Designing a nanobody against a RelE/ParE family toxin

A tryptophan, with its broad aromatic face, sits on a strand of our target, a type II toxin-antitoxin system RelE/ParE family toxin from Actinomycetes. Every structure and outcome here is a computer prediction, not a measurement.

The target: MTPKKGLVARPLKSSEFAIEHVTSQAVTGWRDIVATQKSSAADAWNRLTKAPNQSDPKCHQLKGQLATIVRDGVEHDQWQYELSGGARIWFYIEGGTVKIVHVFTRHPNQTK

The starting nanobody: EVQLVESGGGLVQAGGSLRLSCVASGITISGHLLAWYRQPPGNERDWVATIKDSDAEYADSVKGRFTVSRDNAKNTLYLQMNSLEPEDTATYYCWDADADIWGQGTLVTVSS

This is the structural model for those sequences.
């Protein structure tokens, strides 16, 4: 069987984090930002694979009760990454993998 | 069987109020990350509000008018909608991010 030709995926370095969607909303939300905000989605991917757990204005642990999430009985720190244009990704980290829970595909301020 | 069932939708005049309910069965929603989304006629599903325990986030278009809350004893998520506008017309859905389950929706129509 001849191997299929196609786009070449970006490999990850051994020091980089994998990214997974863990909800159906995250699947559709990620697809939508890739389709509508390609450069910002690429920036998000690059940041999340390299330094998802370093605090700065774009990427930080949420506050209050939102600072944690419980998945399958296990408590994790819940983080936010903010894209250019105001879209946001909520995620936690487990075993070297970024687990995307919630992707806000539409800027909350619709008036710009 | 696990399901979420929304109710409380209907026709209301602009400036009016409605309270939506989302009753969970087959799962306990206490401690879960929960959200409301809405789908205007002919449009994509838009984020409205997210809550975990007592901490909530809102889309800018509804901030100050809508309040999300929960009653763990009744296993129910609520959305109080005040100062309704015609642009709030949509089918409203609840989502449990932890269980990755959506309700079937309740229609809200706001007439001018």
């Amino acid at each position: 069987m001849t191997p299929k030709k196609g786009l070449v995926a970006r490999p990850l370095k051994s020091s980089e984090f994998a990214i997974e969607h863990v909800t159906s909303q995250a699947v559709t939300g990620w697809r939508d930002i890739v389709a509508t905000q390609k450069s910002s989605a690429a920036d998000a991917w690059n940041r999340l694979t390299k330094a998802p757990n370093q605090s700065d204005p774009k990427c930080h642990q949420l506050k209050g009760q939102l600072a944690t999430i419980v998945r399958d009985g296990v408590e994790h720190d819940q983080w936010q990454y903010e894209l250019s244009g105001g879209a946001r990704i909520w995620f936690y980290i487990e075993g070297g993998t970024v687990k995307i829970v919630h992707v806000f595909t539409r800027h909350p301020n619709q008036t710009k | 069987e696990v399901q979420l069932v929304e109710s409380g939708g209907g026709l209301v005049q602009a400036g009016g109020s409605l309270r939506l309910s989302c009753v969970a069965s087959g799962i306990t929603i206490s401690g879960h990350l929960l959200a409301w989304y809405r789908q205007p006629p002919g449009n994509e599903r838009d984020w409205v509000a997210t809550i975990k325990d007592s901490d909530a986030e809102y889309a800018d278009s509804v901030k100050g008018r809508f309040t999300v809350s929960r009653d763990n004893a009744k296993n129910t998520l609520y959305l109080q909608m005040n100062s309704l506008e015609p642009e709030d017309t949509a089918t409203y859905y609840c989502w449990d991010a932890d269980a990755d389950i959506w309700g079937q929706g309740t229609l809200v129509t706001v007439s001018s």

Numbering runs sequentially along each chain, not by an antibody scheme. The tryptophan is target Trp90, and the binder's Leu33, Thr50 and Glu57 rest against it. The binder's CDR2 loop also meets the target's helical Gln65, while CDR3 reaches target Thr23, Ser24, Gln25 and Arg71. Each candidate mutates the incumbent, the best binder so far, and is judged against it.

Does Glu57→Ile/Trp95→Tyr help or harm binding?

Result: It harms predicted binding. In CDR2, Ile57 still touches target Trp90 but has no charge for the salt bridge to target Arg88. In CDR3, the smaller Tyr95 keeps target Gln25 and His102 but no longer reaches Thr23. Binder Thr50 also loses target His102, and binder Lys52 a hydrogen bond to target Thr68. Either mutation could be responsible.

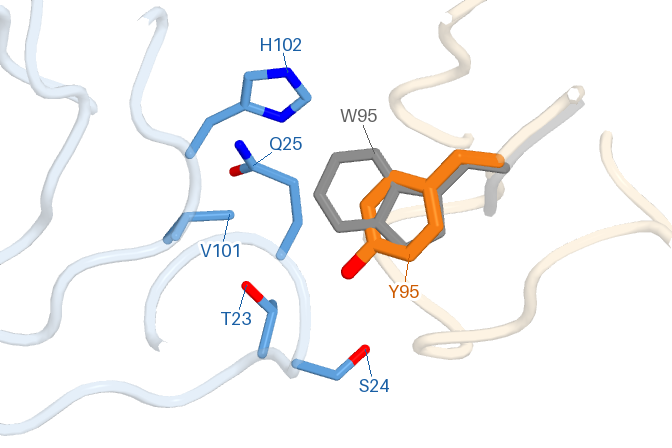
Trp95→Tyr near target Thr23, Gln25 and His102, with the old side chain gray, the new one orange and target residues blue. Here and below, any dashes link polar atoms that lie close in one sampled model; the description keeps to bonds found in a majority of the models.

Should we expect Asp55→Glu/Asp100→Gly to leave binding intact, or change it?

Result: Change it, much for the worse, and the model cannot place the binder reliably. In the incumbent, Asp55 of CDR2 hydrogen-bonds to the backbone of target Gln65, while Asp100 of CDR3 bonds to target Ser24 and lies against Thr23. Glutamate may overreach, and glycine has no side chain to offer.

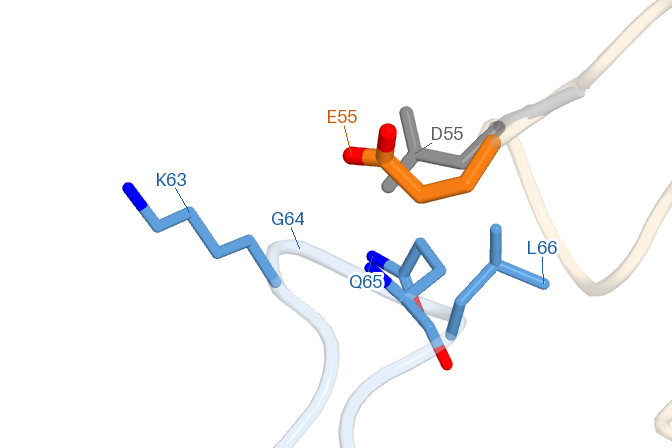
Asp55→Glu laid onto the incumbent's pose, near target Gln65 and Leu66.

Is Lys52→Tyr/Trp95→Ser a gain or a loss?

Result: Seemingly a heavy loss, with no dependable predicted complex. Lys52 in CDR2 hydrogen-bonds to target Thr68 and to the backbone at Gln65 and Thr68. A rigid ring is probably a poor substitute for its flexible, amine-tipped chain, and serine gives up nearly all of Trp95's packing surface.

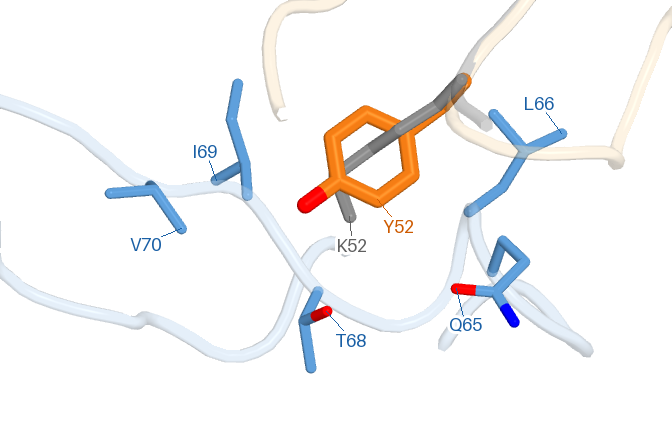
Lys52→Tyr laid onto the incumbent's pose, near target Gln65, Thr68 and Ile69.

Is the binder improved by Lys52→Tyr/Glu57→Lys?

Result: It appears not; predicted binding falls sharply and the pose is uncertain. Trp95 is intact this time, but the lysine's hydrogen bonds are again given up, and position 57 turns positive where it had paired with target Arg88. Repulsion may add to the damage.

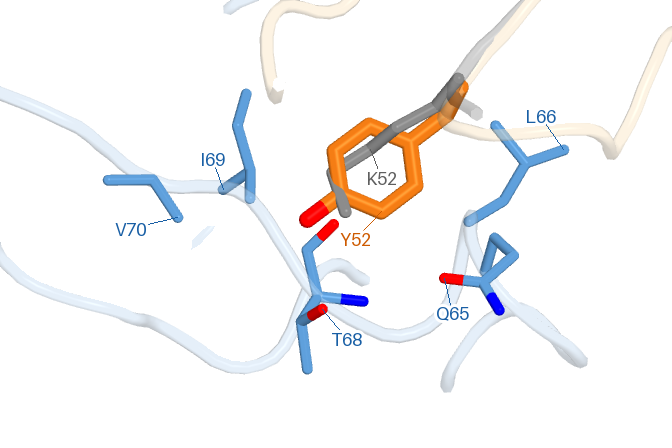
Lys52→Tyr overlaid on the incumbent's pose, beside target Gln65, Leu66 and Thr68.

Does Glu57→Leu/Asp100→Tyr help or harm?

Result: It harms predicted binding severely, leaving no trustworthy pose. Leucine might suit target Trp90, but it cannot pair with an arginine. Tyrosine puts a large ring where a compact carboxylate bonded to target Ser24. That serine lies at the start of a helix, where exposed backbone amides often welcome an aspartate.

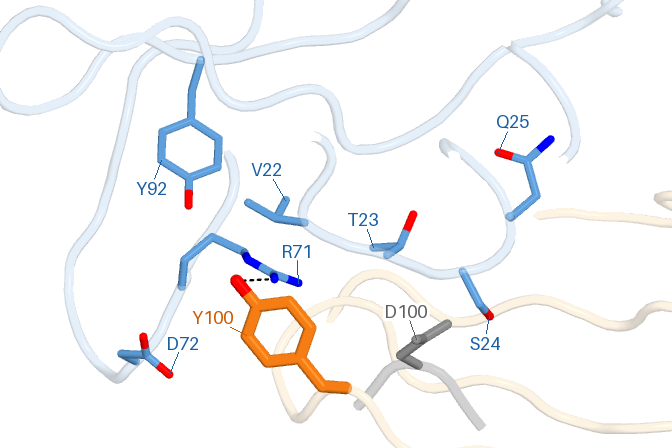
Asp100→Tyr near target Thr23, Ser24 and Gln25.

Will Lys52→Ser/Trp95→Ser leave binding intact, or change it?

Result: Change it, with a steep predicted decline and no settled placement. Serine can hydrogen-bond, but it is probably too short to reach the target backbone as Lys52 does. At position 95, it would leave a gap against target Thr23, Gln25 and His102.

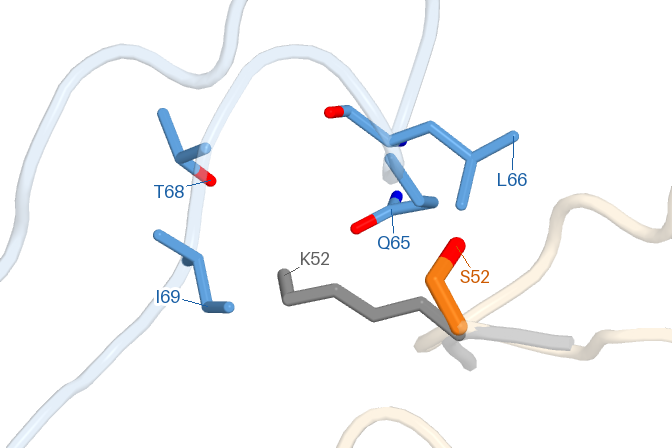
Lys52→Ser laid onto the incumbent's pose, near target Gln65 and Thr68.

What about Lys52→Tyr/Asp100→Pro: gain or loss?

Result: Seemingly a large loss, and the computed pose is unreliable. Proline cannot reproduce the aspartate's bonds to target Ser24 and may bend CDR3. Tyr52 has now fared badly with different partners, which casts suspicion on it without testing it alone.

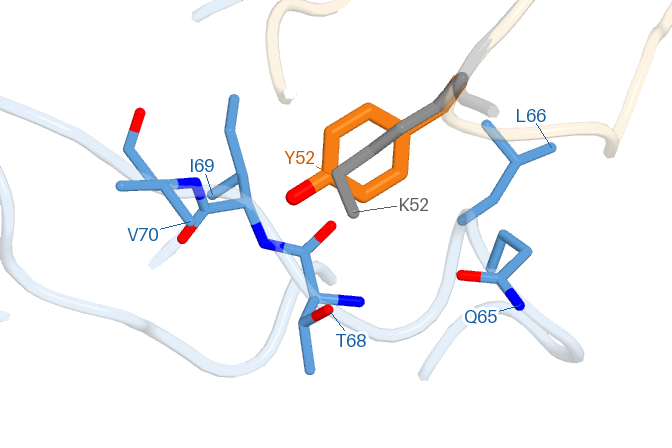
Lys52→Tyr set onto the incumbent's pose, close to target Gln65, Thr68 and Val70.

Does Ser54→Thr/Asp55→Ala improve the binder?

Result: It appears so; predicted binding improves, and this becomes the incumbent. In CDR2, Ser54 only grazed target Gln65, whereas Thr54 hydrogen-bonds to it through side chain and backbone. Ala55 gives up the aspartate's bond, but its own backbone bonds to Gln65 and it nestles against target Leu66. A small, nonpolar side chain may let the loop sit closer to this helix.

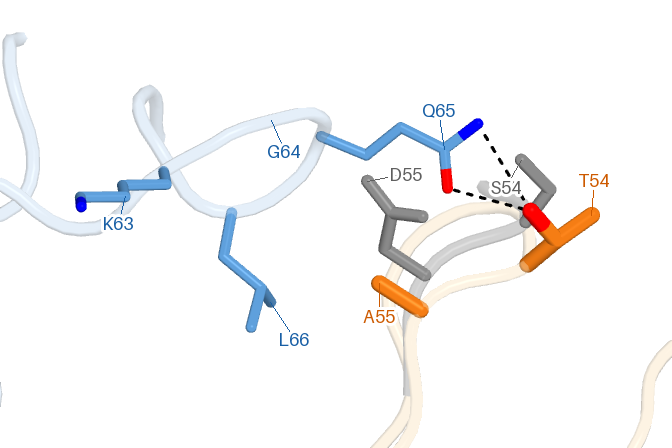
Ser54→Thr/Asp55→Ala near target Gly64, Gln65 and Leu66.

Does Thr54→Asp/Glu57→Tyr help or harm?

Result: It harms predicted binding greatly. Asp54 keeps the backbone bond to target Gln65 but loses the one made by the hydroxyl. Tyr57 touches target Leu66 and Trp90, as the glutamate did, but forfeits the salt bridge to Arg88. Packing alone seems not to make up for those polar contacts.

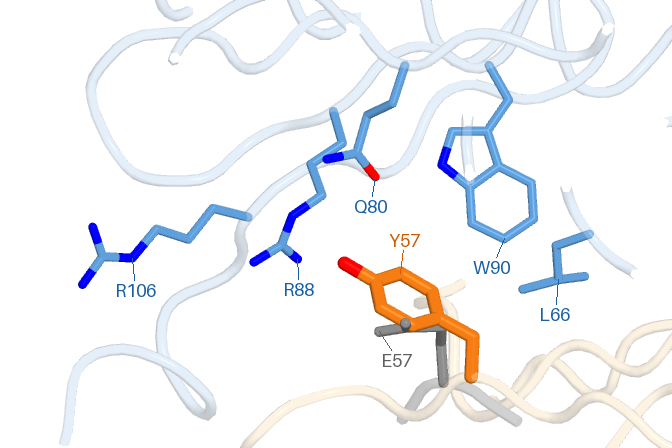
Glu57→Tyr among target Leu66, Arg88, Trp90 and Arg106.

Should Leu33→Gly/Ala59→His leave binding intact, or change it?

Result: Change it, far for the worse in the model, which finds no convincing arrangement. Leu33 in CDR1 covers target Ile69 and Trp90, and glycine would leave that hydrophobic patch bare. Ala59 in CDR2 lies against target Arg106, where histidine may be too bulky.

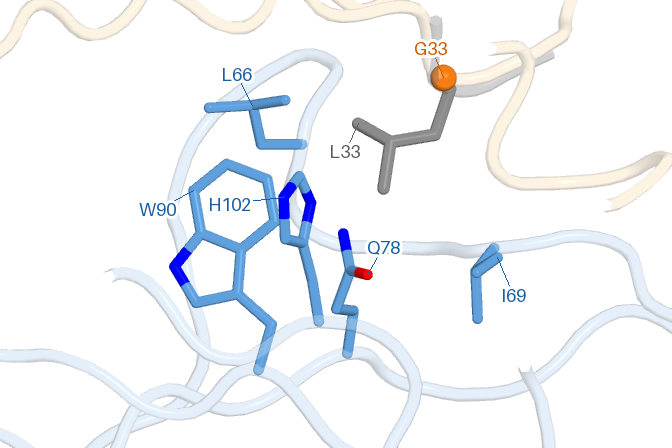
Leu33→Gly near target Leu66, Ile69 and Trp90.

Would you call Lys52→Thr/Thr54→Leu a gain or a loss?

Result: Seemingly a major loss, with the predicted placement in doubt. Threonine lacks the lysine's reach toward target Thr68, and leucine lacks a hydroxyl for target Gln65. Together they probably strip away much of the hydrogen bonding that holds CDR2 here.

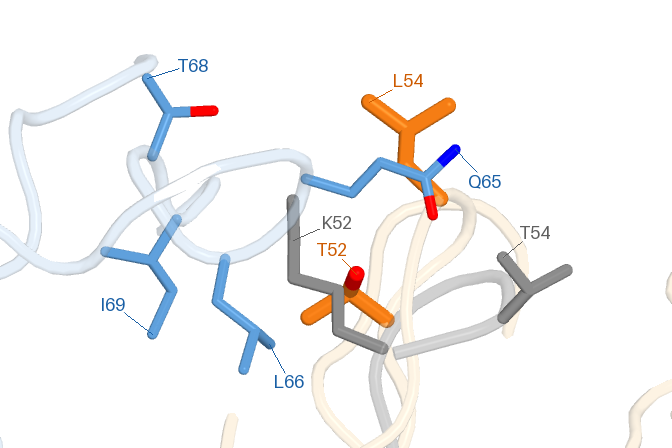
Lys52→Thr/Thr54→Leu near target Gln65, Leu66 and Thr68.

Is the binder improved by Glu57→Asn/Asp100→Pro?

Result: It appears not; predicted binding is far weaker, and no pose is credible. Asparagine is polar, but short and neutral, so it cannot form the salt bridge to target Arg88. Proline again removes the carboxylate facing target Ser24.

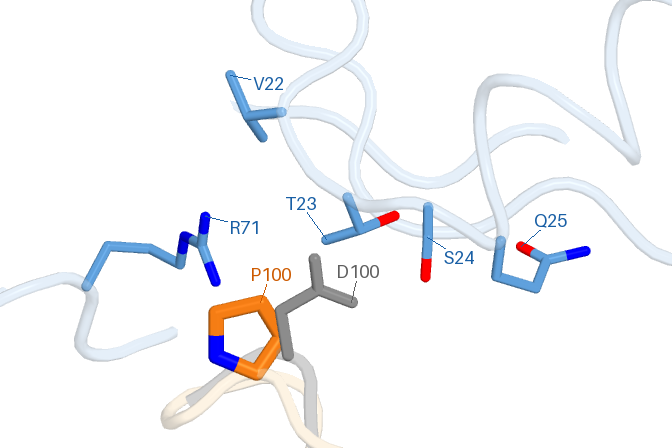
Asp100→Pro laid onto the incumbent's pose, near target Thr23, Ser24 and Gln25.

Does Thr54→Ser/Asp98→Gln help or harm?

Result: It helps predicted binding, and takes over as the incumbent. The restored Ser54 bonds to target Gln65 just as threonine did, suggesting that the earlier gain owed more to Ala55. In CDR3, Asp98 held target Arg71 only through its backbone. Gln98 keeps that bond, adds one to the backbone of target Val70 and leans on Ile69. An amide can donate a hydrogen bond where a carboxylate cannot, which may explain the improvement.

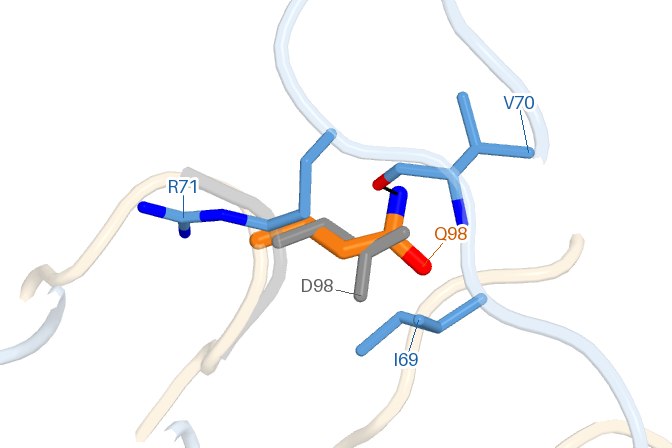
Asp98→Gln beside target Ile69, Val70 and Arg71.

Do you expect Ser54→Tyr/Asp100→Glu to leave binding intact, or change it?

Result: Change it, with a large predicted drop and no reliable complex. Each mutation keeps a functional group but moves it outward: the hydroxyl that bonded to target Gln65, and the carboxylate that bonded to target Ser24. Length may matter as much as chemistry at either site.

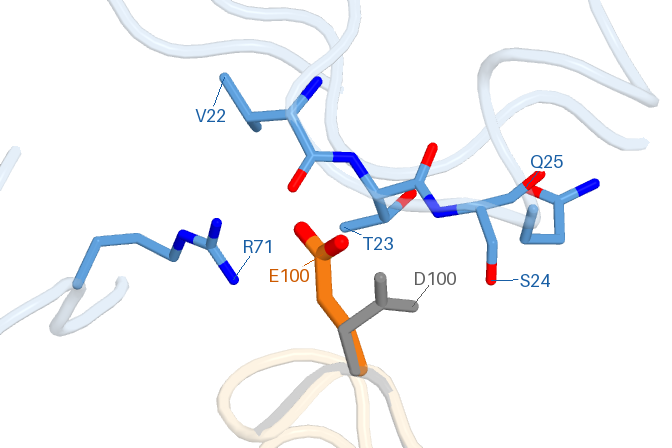
Asp100→Glu laid onto the incumbent's pose, near target Thr23, Ser24 and Arg71.

Is Thr50→Glu/Asp53→Gln a gain or a loss?

Result: Seemingly a big loss in predicted binding. Within CDR2, Glu50 stays on target Trp90 and trades packing against His102 for a hydrogen bond, while Gln53 adds a bond to target Gln65. Binder Glu57 gains a salt bridge to target Arg106 but slips off Trp90. These contacts hardly explain so large a fall, though burying a charge beside the tryptophan may be costly.

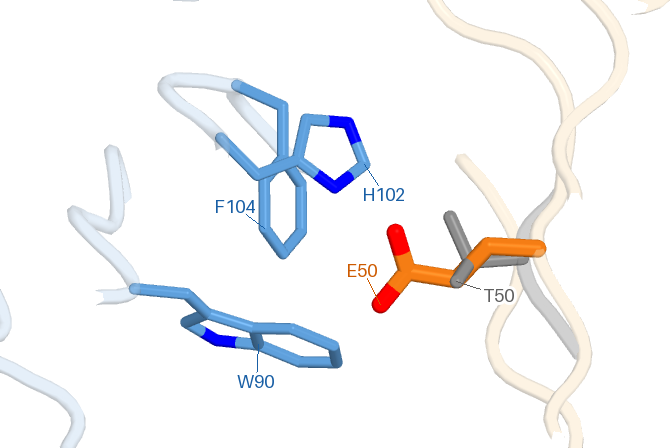
Thr50→Glu near target Trp90, His102 and Phe104.

Does Leu33→Ile/Tyr58→His make a better binder?

Result: It appears not; predicted binding worsens greatly. Ile33 keeps target Ile69 but loses Trp90, while position 58 in CDR2 only brushes target Arg106 with either ring. Isoleucine branches nearer the backbone than leucine, so it may fit the patch poorly, although an effect of His58 on the nanobody itself cannot be excluded.

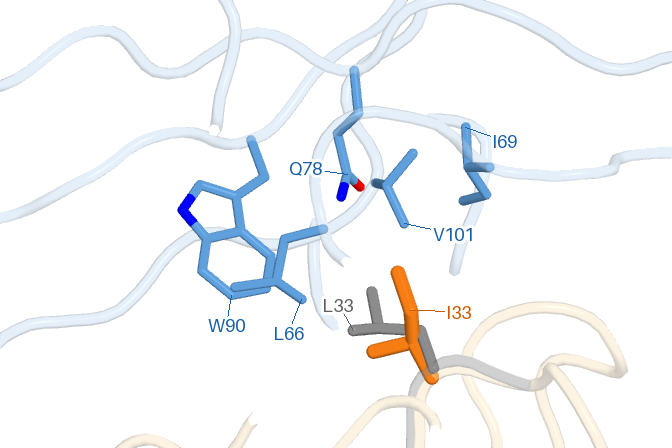
Leu33→Ile near target Leu66, Ile69 and Trp90.

Does Asp53→Glu/Gln98→Ser help or harm?

Result: It helps predicted binding, giving a new incumbent. Glu53 rests against target Gln65, as aspartate did. Ser98 lets go of target Ile69 but keeps the bonds to Val70 and Arg71, so a small donor seems sufficient there. Binder Lys52 also regains a hydrogen bond to target Thr68, which had lapsed along the way. That may contribute, but neither mutation can be credited alone.

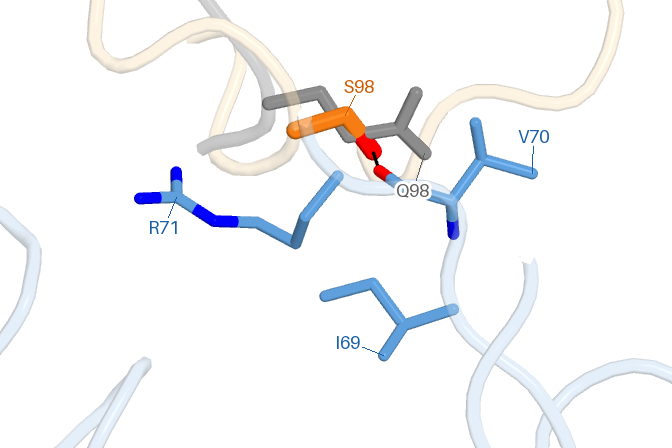
Gln98→Ser beside target Ile69, Val70 and Arg71.

Should we expect Thr50→Arg/Ala55→Leu to leave binding intact, or change it?

Result: Change it, very much for the worse, with no firm predicted pose. Arginine puts a long, charged chain where compact threonine met target Trp90. Leucine adds bulk where alanine fitted against target Leu66. Crowding at either place is a plausible cause.

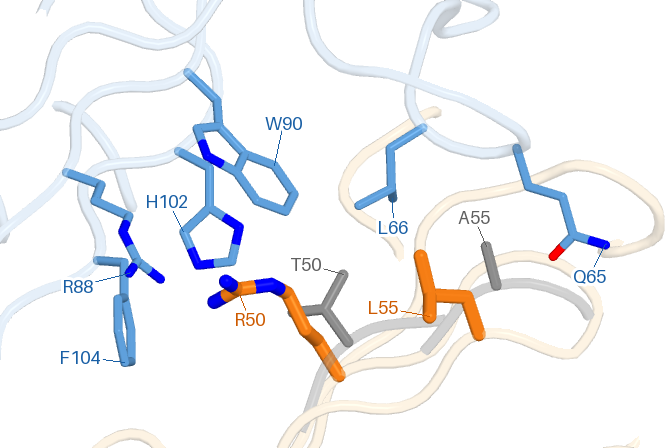
Thr50→Arg/Ala55→Leu near target Gln65, Leu66, Arg88 and Trp90.

The best design overall carries Asp53→Glu/Asp55→Ala/Asp98→Ser, with position 54 back at serine. Its modelled interface is confident, and it is predicted to bind far better than the start.

Its sequence: EVQLVESGGGLVQAGGSLRLSCVASGITISGHLLAWYRQPPGNERDWVATIKESAAEYADSVKGRFTVSRDNAKNTLYLQMNSLEPEDTATYYCWDASADIWGQGTLVTVSS

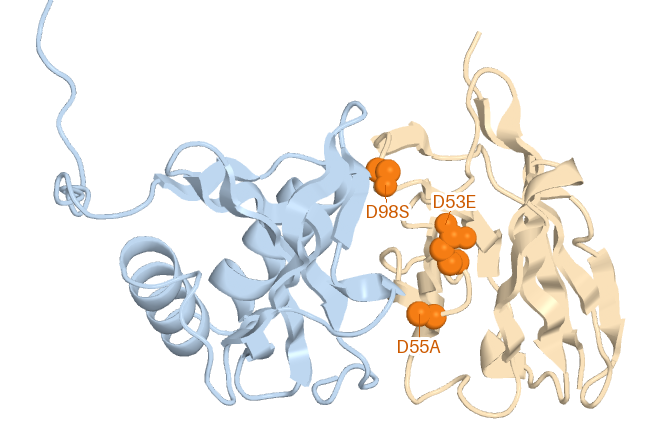
The final complex, with the target pale blue, the binder pale orange and side chains that differ from the start as orange spheres.

What, then, does this target want? Since mutations came in pairs, the preferences at single positions are inferences. Around target Trp90, the predictions favor leucine at binder position 33, a compact neutral threonine at 50 and glutamate at 57. That glutamate pairs with a target arginine, Arg88 at first and Arg106 in the final design.

Along target Gln65 to Thr68, they favor the long amine of binder Lys52, glutamate at 53, a small hydroxyl at 54 and alanine at 55. In CDR3, they favor tryptophan at 95 against target Thr23, Gln25 and His102, a neutral hydrogen-bond donor at 98 for the backbone of target Val70, and aspartate at 100 for target Ser24. The binder's framework Tyr37, Trp47, Asp60 and Trp102 complete the interface, though none was varied.

The predictions argue against replacing binder Leu33, Lys52, Trp95 or Asp100, removing the acid at 57, placing a charge at 50, or putting large side chains at 54 and 55. They favor keeping those anchors and making modest changes beside them.